Mutations in a minibinder against a Sphingomonas DUF1579 protein

The target is a DUF1579 domain-containing protein from Sphingomonas.

Target sequence: MSADDVRDLSGAWHGIFNYPHSAPPTDFEATINDSAGALVGSITEVDPITGETLTATLDGGRTGTRVHFTKYYEADDENFDTVFYEGQVAEDGLEIHGRWNIPGAWSGSFIMIRAKGAEATIEAGIAQTVR

Starting binder sequence: SKMSEEERERKLDALMKVLKKLLKEGDREAAIYAVEQFVGWYVFRNSESAEELLRDLLRRVREVFGEEDFEEVKEFASEFLQ

Predicted structure:
């Protein structure tokens, strides 16, 4: 696999992000298209109270292992804030981790793991390698 | 922009239904967890509505929690009410 292939973020990702003050984290699914570092994609999240699906778009950039993107919620009756993400791609290209930020309000951490290479262990918060 | 009062009430109604079911089943820890999930999902995602939603949340959940559990939720929420 070429170095460009390892850094190409195209594909499906399982993600989890946390909130300030120990509120339970939220899982999300993302599909990213990475065209030479130009990122576009979609995100789905599930409301843990109602079970309703919420969708968002993302756009951003990647330079080497450094990643940034902005998440915009679609059909948003709740008027959810736009969220800024910055992170790093792991050397094996299978993980992205970093921080999200809503300027003037809150920030937290996130991790994303490739859906095809990683089993669905993100919901446990820590990789299931210790089970 | 802010979530409307009507929208806040709809979200709280959905939460209250979940809480009443869990508490009827005796699962106090899951009920507290559901409140915490609500805060993460709705409060931390709309900064302009956060204080109003937290106030409404505490008013509504006091209706169904016993004193000890309500104090735990209130302690959790108090970190955001400044």
């Amino acid at each position: 696999m070429s170095a460009d292939d390892v850094r190409d973020l195209s594909g499906a990702w399982h993600g989890i992000f946390n909130y300030p003050h120990s509120a339970p984290p939220t899982d999300f699914e993302a599909t990213i298209n990475d065209s030479a570092g130009a990122l576009v994609g979609s995100i789905t999240e599930v409301d843990p109270i109602t079970g309703e699906t919420l969708t968002a778009t993302l756009d951003g950039g990647r330079t080497g292992t450094r990643v940034h993107f902005t998440k915009y919620y679609e059909a948003d009756d709740e008027n959810f804030d736009t969220v800024f993400y910055e992170g790093q791609v792991a050397e094996d290209g299978l993980e992205i981790h970093g921080r999200w930020n809503i300027p003037g309000a809150w920030s937290g951490s996130f991790i994303m793991i490739r859906a095809k290479g990683a089993e669905a262990t993100i919901e446990a918060g820590i990789a299931q390698t210790v089970r | 922009s802010k979530m409307s009062e009507e929208e806040r009430e709809r979200k709280l109604d959905a939460l209250m239904k979940v809480l009443k079911k869990l508490l009827k089943e005796g699962d106090r820890e899951a009920a507290i967890y559901a409140v915490e999930q609500f805060v993460g999902w709705y409060v931390f995602r709309n900064s302009e509505s956060a204080e109003e939603l937290l106030r409404d949340l505490l008013r509504r959940v006091r209706e169904v929690f016993g004193e000890e559990d309500f104090e735990e939720v209130k302690e959790f929420a108090s970190e955001f009410l400044q």

All structures and binding outcomes described here come from computation, and none has been measured.

1. W41F improves predicted binding over the starting design, the initial reference. In binder helix 2, the tryptophan lies against target T26, E45, V46, D47, P48 and L54 and hydrogen-bonds to D47. Phenylalanine gives up that bond and the E45 contact but keeps the rest, suggesting that the fit of the ring matters more than the bond. This mutant becomes the reference.

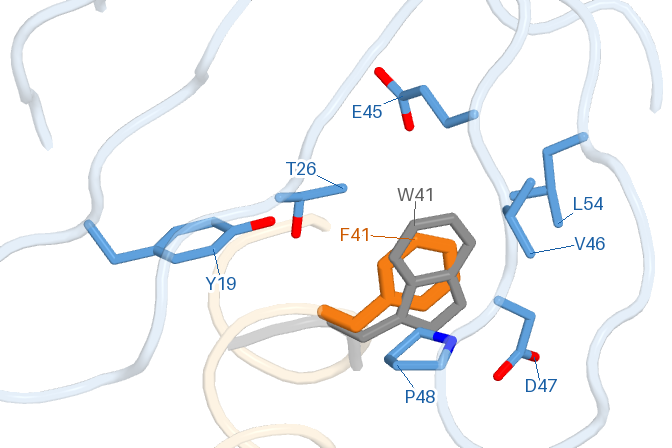
W41F beside target T26, D47, P48 and L54, with the old side chain gray, the new one orange and target residues blue. The close-ups each come from a single predicted structure, whose polar contacts are dashed; the text goes by what most predictions agree on, which may be fewer bonds.

2. N46F leaves predicted binding essentially unchanged. In the loop after binder helix 2, asparagine hydrogen-bonds to the backbone of target N79. The ring instead spreads over target E78, N79 and F80, while the backbone bond to D81 persists. Added surface may offset the lost bond, and the reference stands.

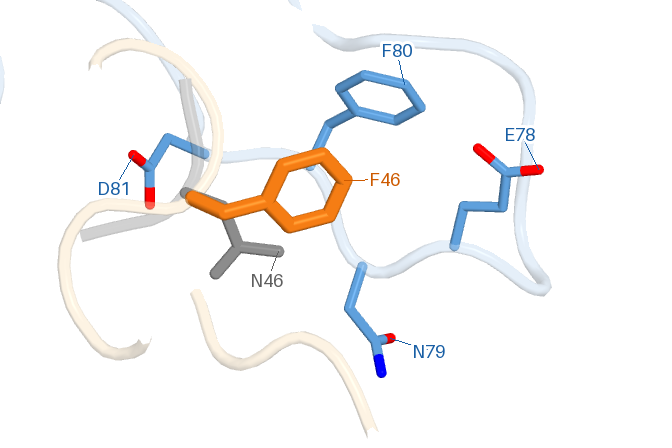
N46F with target E78, N79, F80 and D81.

3. A14Q/Y33M/N46D comes out behind in the prediction. Q14, in helix 1, reaches target T50 and hydrogen-bonds to E52, but M33, in helix 2, only grazes target P24, where tyrosine rested. D46 loses the hydrogen bonds to target N79 and D81 and puts a negative charge beside the latter. Repulsion is a plausible cause, though it is not tested separately.

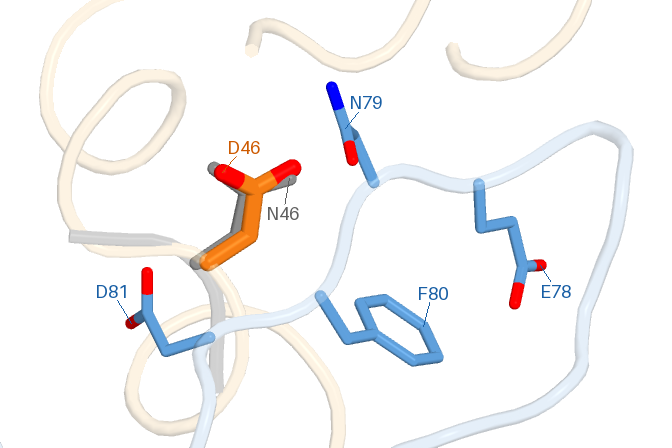
N46D with target E78, N79, F80 and D81.

4. With Y33F, predicted binding stays about level. Both rings lie against target P24, so the hydroxyl appears dispensable for this contact. The reference keeps tyrosine.

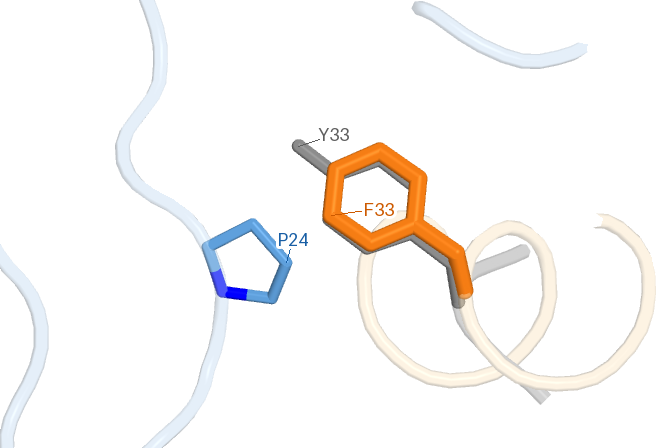
Y33F with target P24.

5. F38V is expected to be a weaker binder. The helix 2 phenylalanine rests on target I49, and valine touches both I49 and P48. Reaching another residue evidently does not compensate, perhaps because a small branched side chain covers this hydrophobic spot less well than a ring.

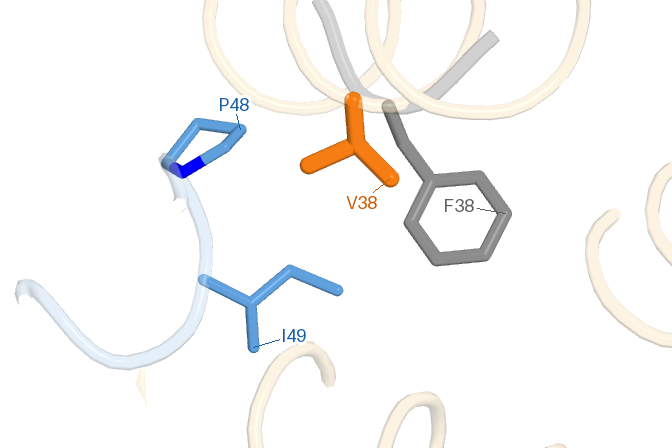
F38V with target P48 and I49.

6. R10K/F44V/E79L comes out far ahead in the prediction. Position 10, in helix 1, stays clear of the target. In helix 2, V44 retains target Y19 and W106 and exchanges P20 for W100, while binder F80 gains contact with target P20 and W106. In helix 4, L79 still lies against target H21 and adds a backbone hydrogen bond to it. A smaller residue at 44 may let the binder settle closer, but the credit cannot be divided. All three mutations enter the reference.

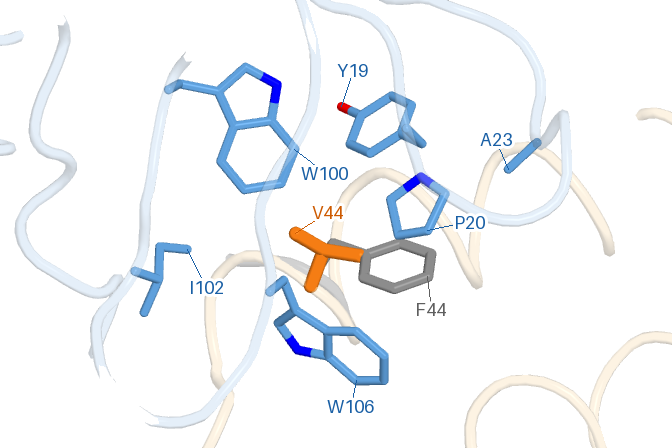
F44V among target Y19, P20, W100 and W106.

7. Predicted binding is sharply reduced for L15N/F38T/F80Y. Binder L15, in helix 1, and F38 both cover target I49. Asparagine keeps that contact with a polar group, and threonine almost loses it. Y80, in helix 4, adds hydrogen bonds to the backbone of target P20 and A23. Poorer hydrophobic cover of I49 is a reasonable explanation, although burying the new hydroxyl could also carry a cost.

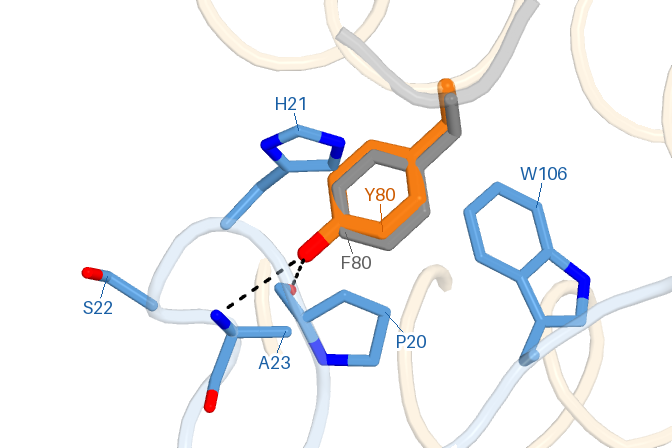
F80Y with target P20, H21, A23 and W106.

8. L15F/E36A/G40F is much less likely to bind, by the model. F15 remains on target I49, but shortening E36 in helix 2 removes its contact with target P24. One turn along, F40 presses on target Y19 and A23, which glycine only skims. Binder Q37, F41 and V44 lose target P24, T26 and W100, respectively, as might happen if the new ring wedged the helix outward.

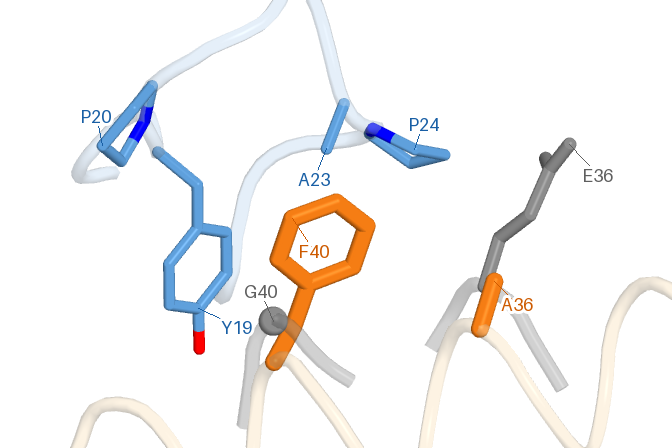
G40F and E36A near target Y19, A23 and P24.

9. K11M/E36D/Q37L/V44D falls far behind in the prediction. The binder adopts a different pose. M11, in helix 1, replaces a salt bridge to target E78 with contacts around I16 and I111. D36 moves from target P24 to H21, and L37 from P24 and P48 to a patch including F17 and N18. D44 leaves the target's aromatic cluster for P24. Burying a carboxylate in that cluster would be costly and may contribute to the shift.

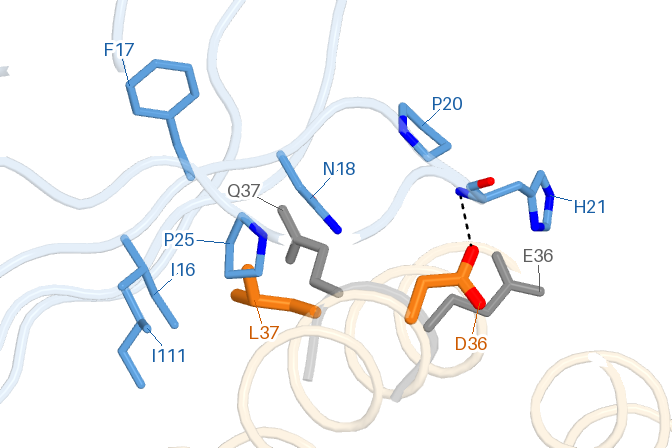
Q37L and E36D near target I16, F17, N18 and H21, with the old binder laid onto the new pose.

10. L79M makes no appreciable difference to predicted binding. Methionine reproduces both leucine's side-chain contact and its backbone hydrogen bond with target H21, so the exact shape seems unimportant here. Leucine stays in the reference.

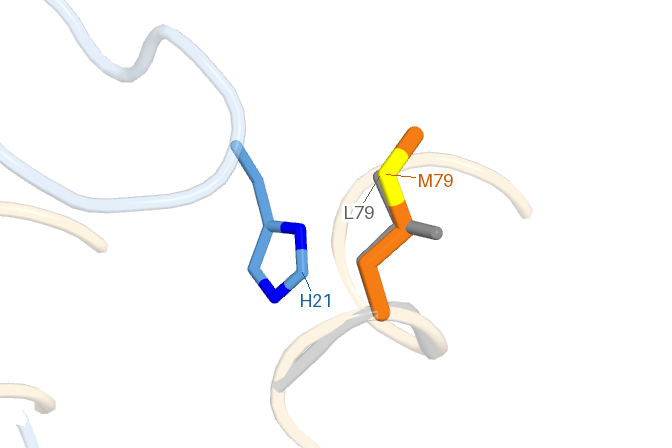
L79M with target H21.

11. By the model, L15Q/F38Y/F41I is far less likely to bind. The mutant cannot be placed reliably on the target, so its contacts are unknown. It alters both residues covering target I49 and removes the ring that meets target T26, D47, P48, L54 and F80. Disturbing these neighboring hydrophobic contacts together may be too much.

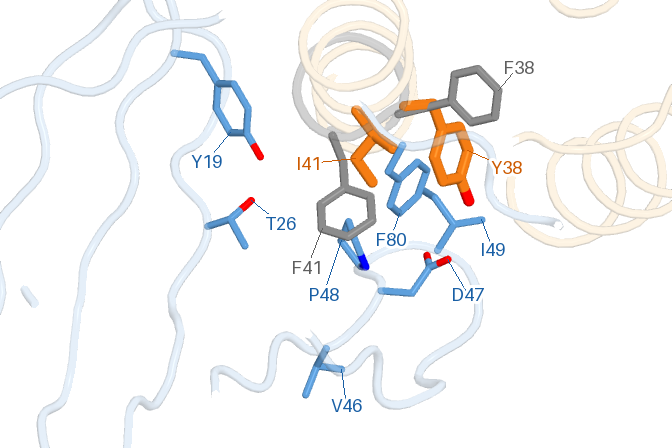
F41I and F38Y near target D47, P48 and I49, with the mutant laid onto the reference's pose.

12. S1G/N46F/L79V/F80W is expected to be a stronger binder. At the N-terminus, G1 replaces serine's hydrogen bond to target N79 with backbone bonds to N79 and D81. F46 extends over target E78, N79 and F80 and bonds to D81 through its backbone. V79 keeps touching target H21 without the backbone bond, and the larger W80 adds target A23 to P20, H21 and W106. Binder V43 also gains target W106, and V44 gains F17. N46F was neutral alone on an earlier reference, so the benefit may lie in the other mutations or their combination. All four are carried forward.

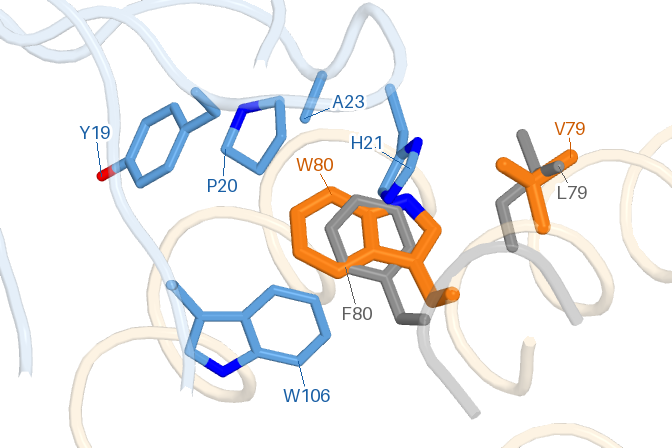
F80W and L79V with target P20, H21, A23 and W106.

13. Y33L/F38E/V79N/W80Y greatly reduces predicted binding. L33 makes little contact with target P24. E38 sets a carboxylate against hydrophobic target I49 and near acidic D47, and binder L15 loses I49. N79 of the binder regains the backbone bond to target H21, and Y80 again bonds to the backbone of target P20 and A23. The charge at 38 looks least suitable, although its effect is not isolated.

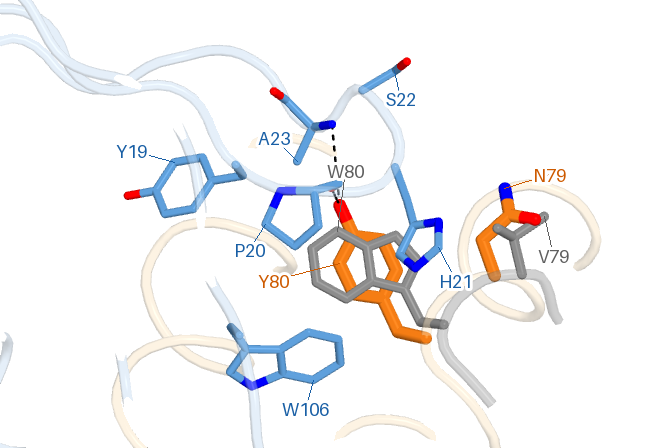
W80Y and V79N with target P20, H21, A23 and W106.

14. E36K/Q37A/V44F is expected to be a much weaker binder. K36 still meets target P24, and A37 still meets P24 and P48. F44 keeps target F17, Y19 and W100 and reaches V83 and I102, but loses W106, as does the backbone hydrogen bond from binder V43. Together with mutant 6, this suggests that valine fits the cluster better, though neither mutant changes position 44 alone.

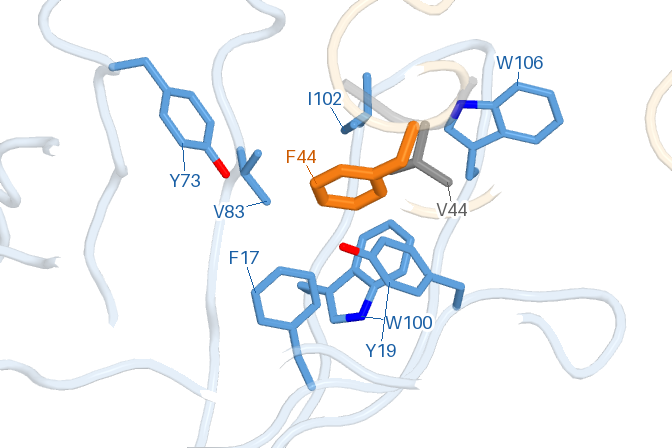
V44F among target F17, Y19, V83, W100, I102 and W106.

15. For F38Y/S78E/V79K, predicted binding is about the same. Y38 preserves the ring contact with target I49, which makes it an unlikely sole cause of the result for mutant 11. Binder position 78, in helix 4, does not engage the target with either side chain. K79 lies against target H21 and bonds to it through the backbone, so even a charged residue appears acceptable there. The reference is retained.

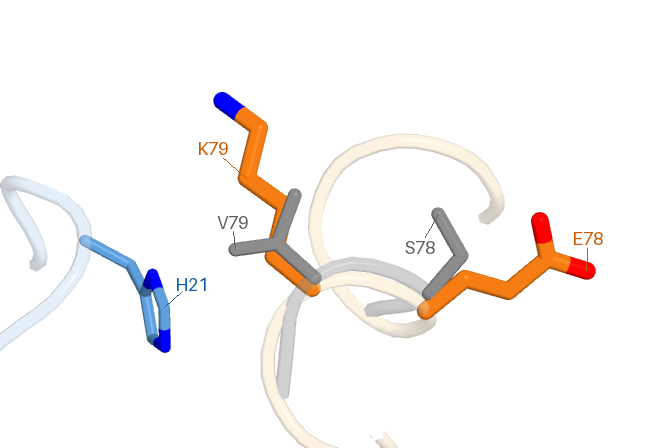
V79K and S78E near target H21.

16. The prediction puts L15M/E36A/F76Y/W80L far behind. M15 and A36 retain target I49 and P24, respectively, while position 76, in helix 4, shifts from target A23 to S22. L80 keeps target H21 and W106 but loses P20 and A23, and binder V43 parts from W106. Leucine may be too small to replace the indole, although the other mutations could contribute.

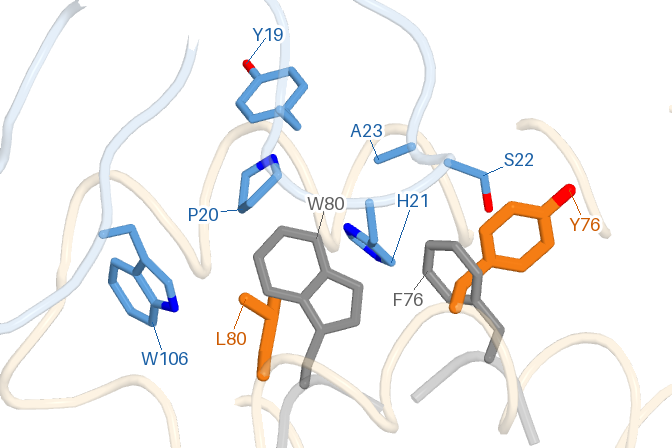
W80L and F76Y with target P20, H21, S22, A23 and W106.

17. R45Y reduces predicted binding. At the end of helix 2, arginine forms a salt bridge with target E45 and hydrogen-bonds to Y19 and Y73. Tyrosine keeps the Y19 bond and the backbone bond to D81, adds contact with V83 and avoids the like charge of K71. It loses the salt bridge and the Y73 bond, however, and these polar interactions appear to be worth more than the added surface.

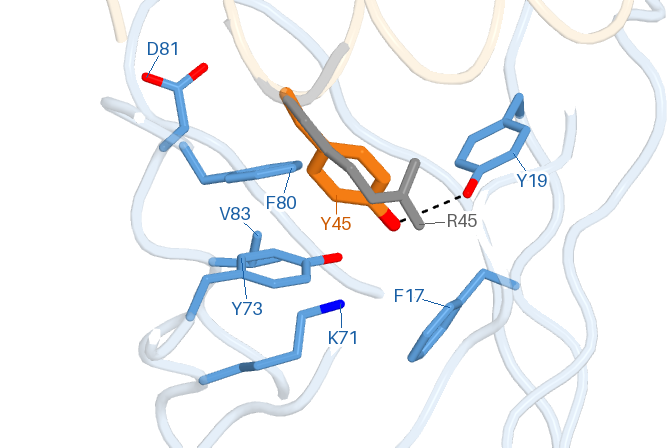
R45Y with target Y19, K71, Y73, F80, D81 and V83.

18. Predicted binding is effectively unaffected by K2H. Both side chains at this N-terminal position only brush target N79, consistent with a minor role. The reference keeps lysine.

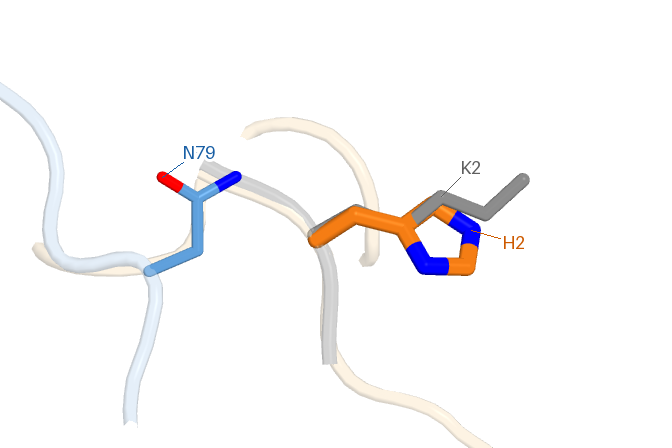
K2H with target N79.

19. K11H/L15F/G40V/F76E is much less likely to bind, according to the model. H11 reduces the salt bridge with target E78 to a hydrogen bond, F15 stays on target I49, and E76 loses target A23. V40 bears on target Y19 and A23, while binder Q37 and F41 lose target P24 and T26. The same losses accompany F40 in mutant 8, suggesting crowding at position 40, although both mutants also carry L15F.

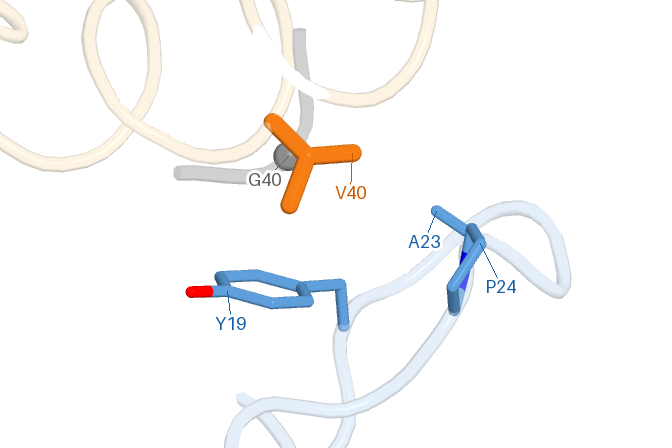
G40V with target Y19, A23 and P24.

The best design overall is mutant 12, which differs from the start by S1G/R10K/W41F/F44V/N46F/E79V/F80W. Its interface is modelled with confidence, and its predicted binding is greatly improved.

Final binder sequence: GKMSEEEREKKLDALMKVLKKLLKEGDREAAIYAVEQFVGFYVVRFSESAEELLRDLLRRVREVFGEEDFEEVKEFASVWLQ

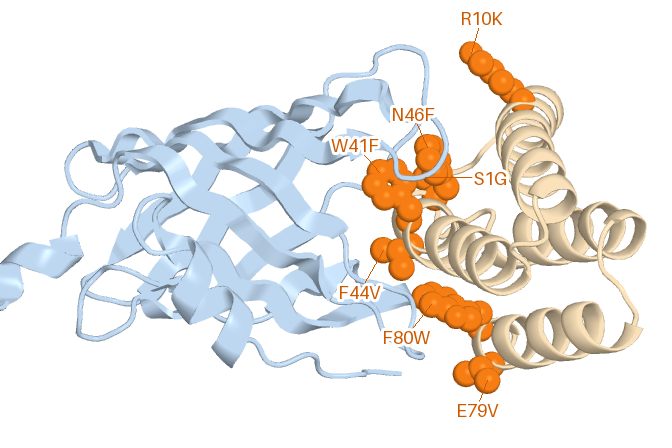
The final complex, with the target pale blue, the binder pale orange and side chains that differ from the start shown as orange spheres.

The predictions favor an interface centered on binder helix 2. Single mutations support phenylalanine over tryptophan at 41, against target T26, D47, P48 and L54; phenylalanine over valine at 38, against target I49; and arginine over tyrosine at 45, paired with target E45, Y19 and Y73. Tyrosine also appears acceptable at 38.

Combined mutations give less certain support for a compact hydrophobic residue at 44, among target F17, Y19, W100 and W106, and a large aromatic at 80, preferably tryptophan, over target P20, H21, A23 and W106. They also favor keeping glycine at 40, leucine at 15 beside target I49, and the contacts of binder K11, E36, Q37 and F76. Binder positions 2, 78 and 79 tolerate change, 33 accepts phenylalanine or tyrosine, and 46 accepts asparagine or phenylalanine.

The predictions disfavor mutants with bulk at 40, small or acidic side chains at 38, aspartate at 44 or 46, or tyrosine or leucine at 80. An extra hydrogen bond or contact does not by itself signal improved predicted binding, and a close fit to the target's hydrophobic patches appears to be the better guide.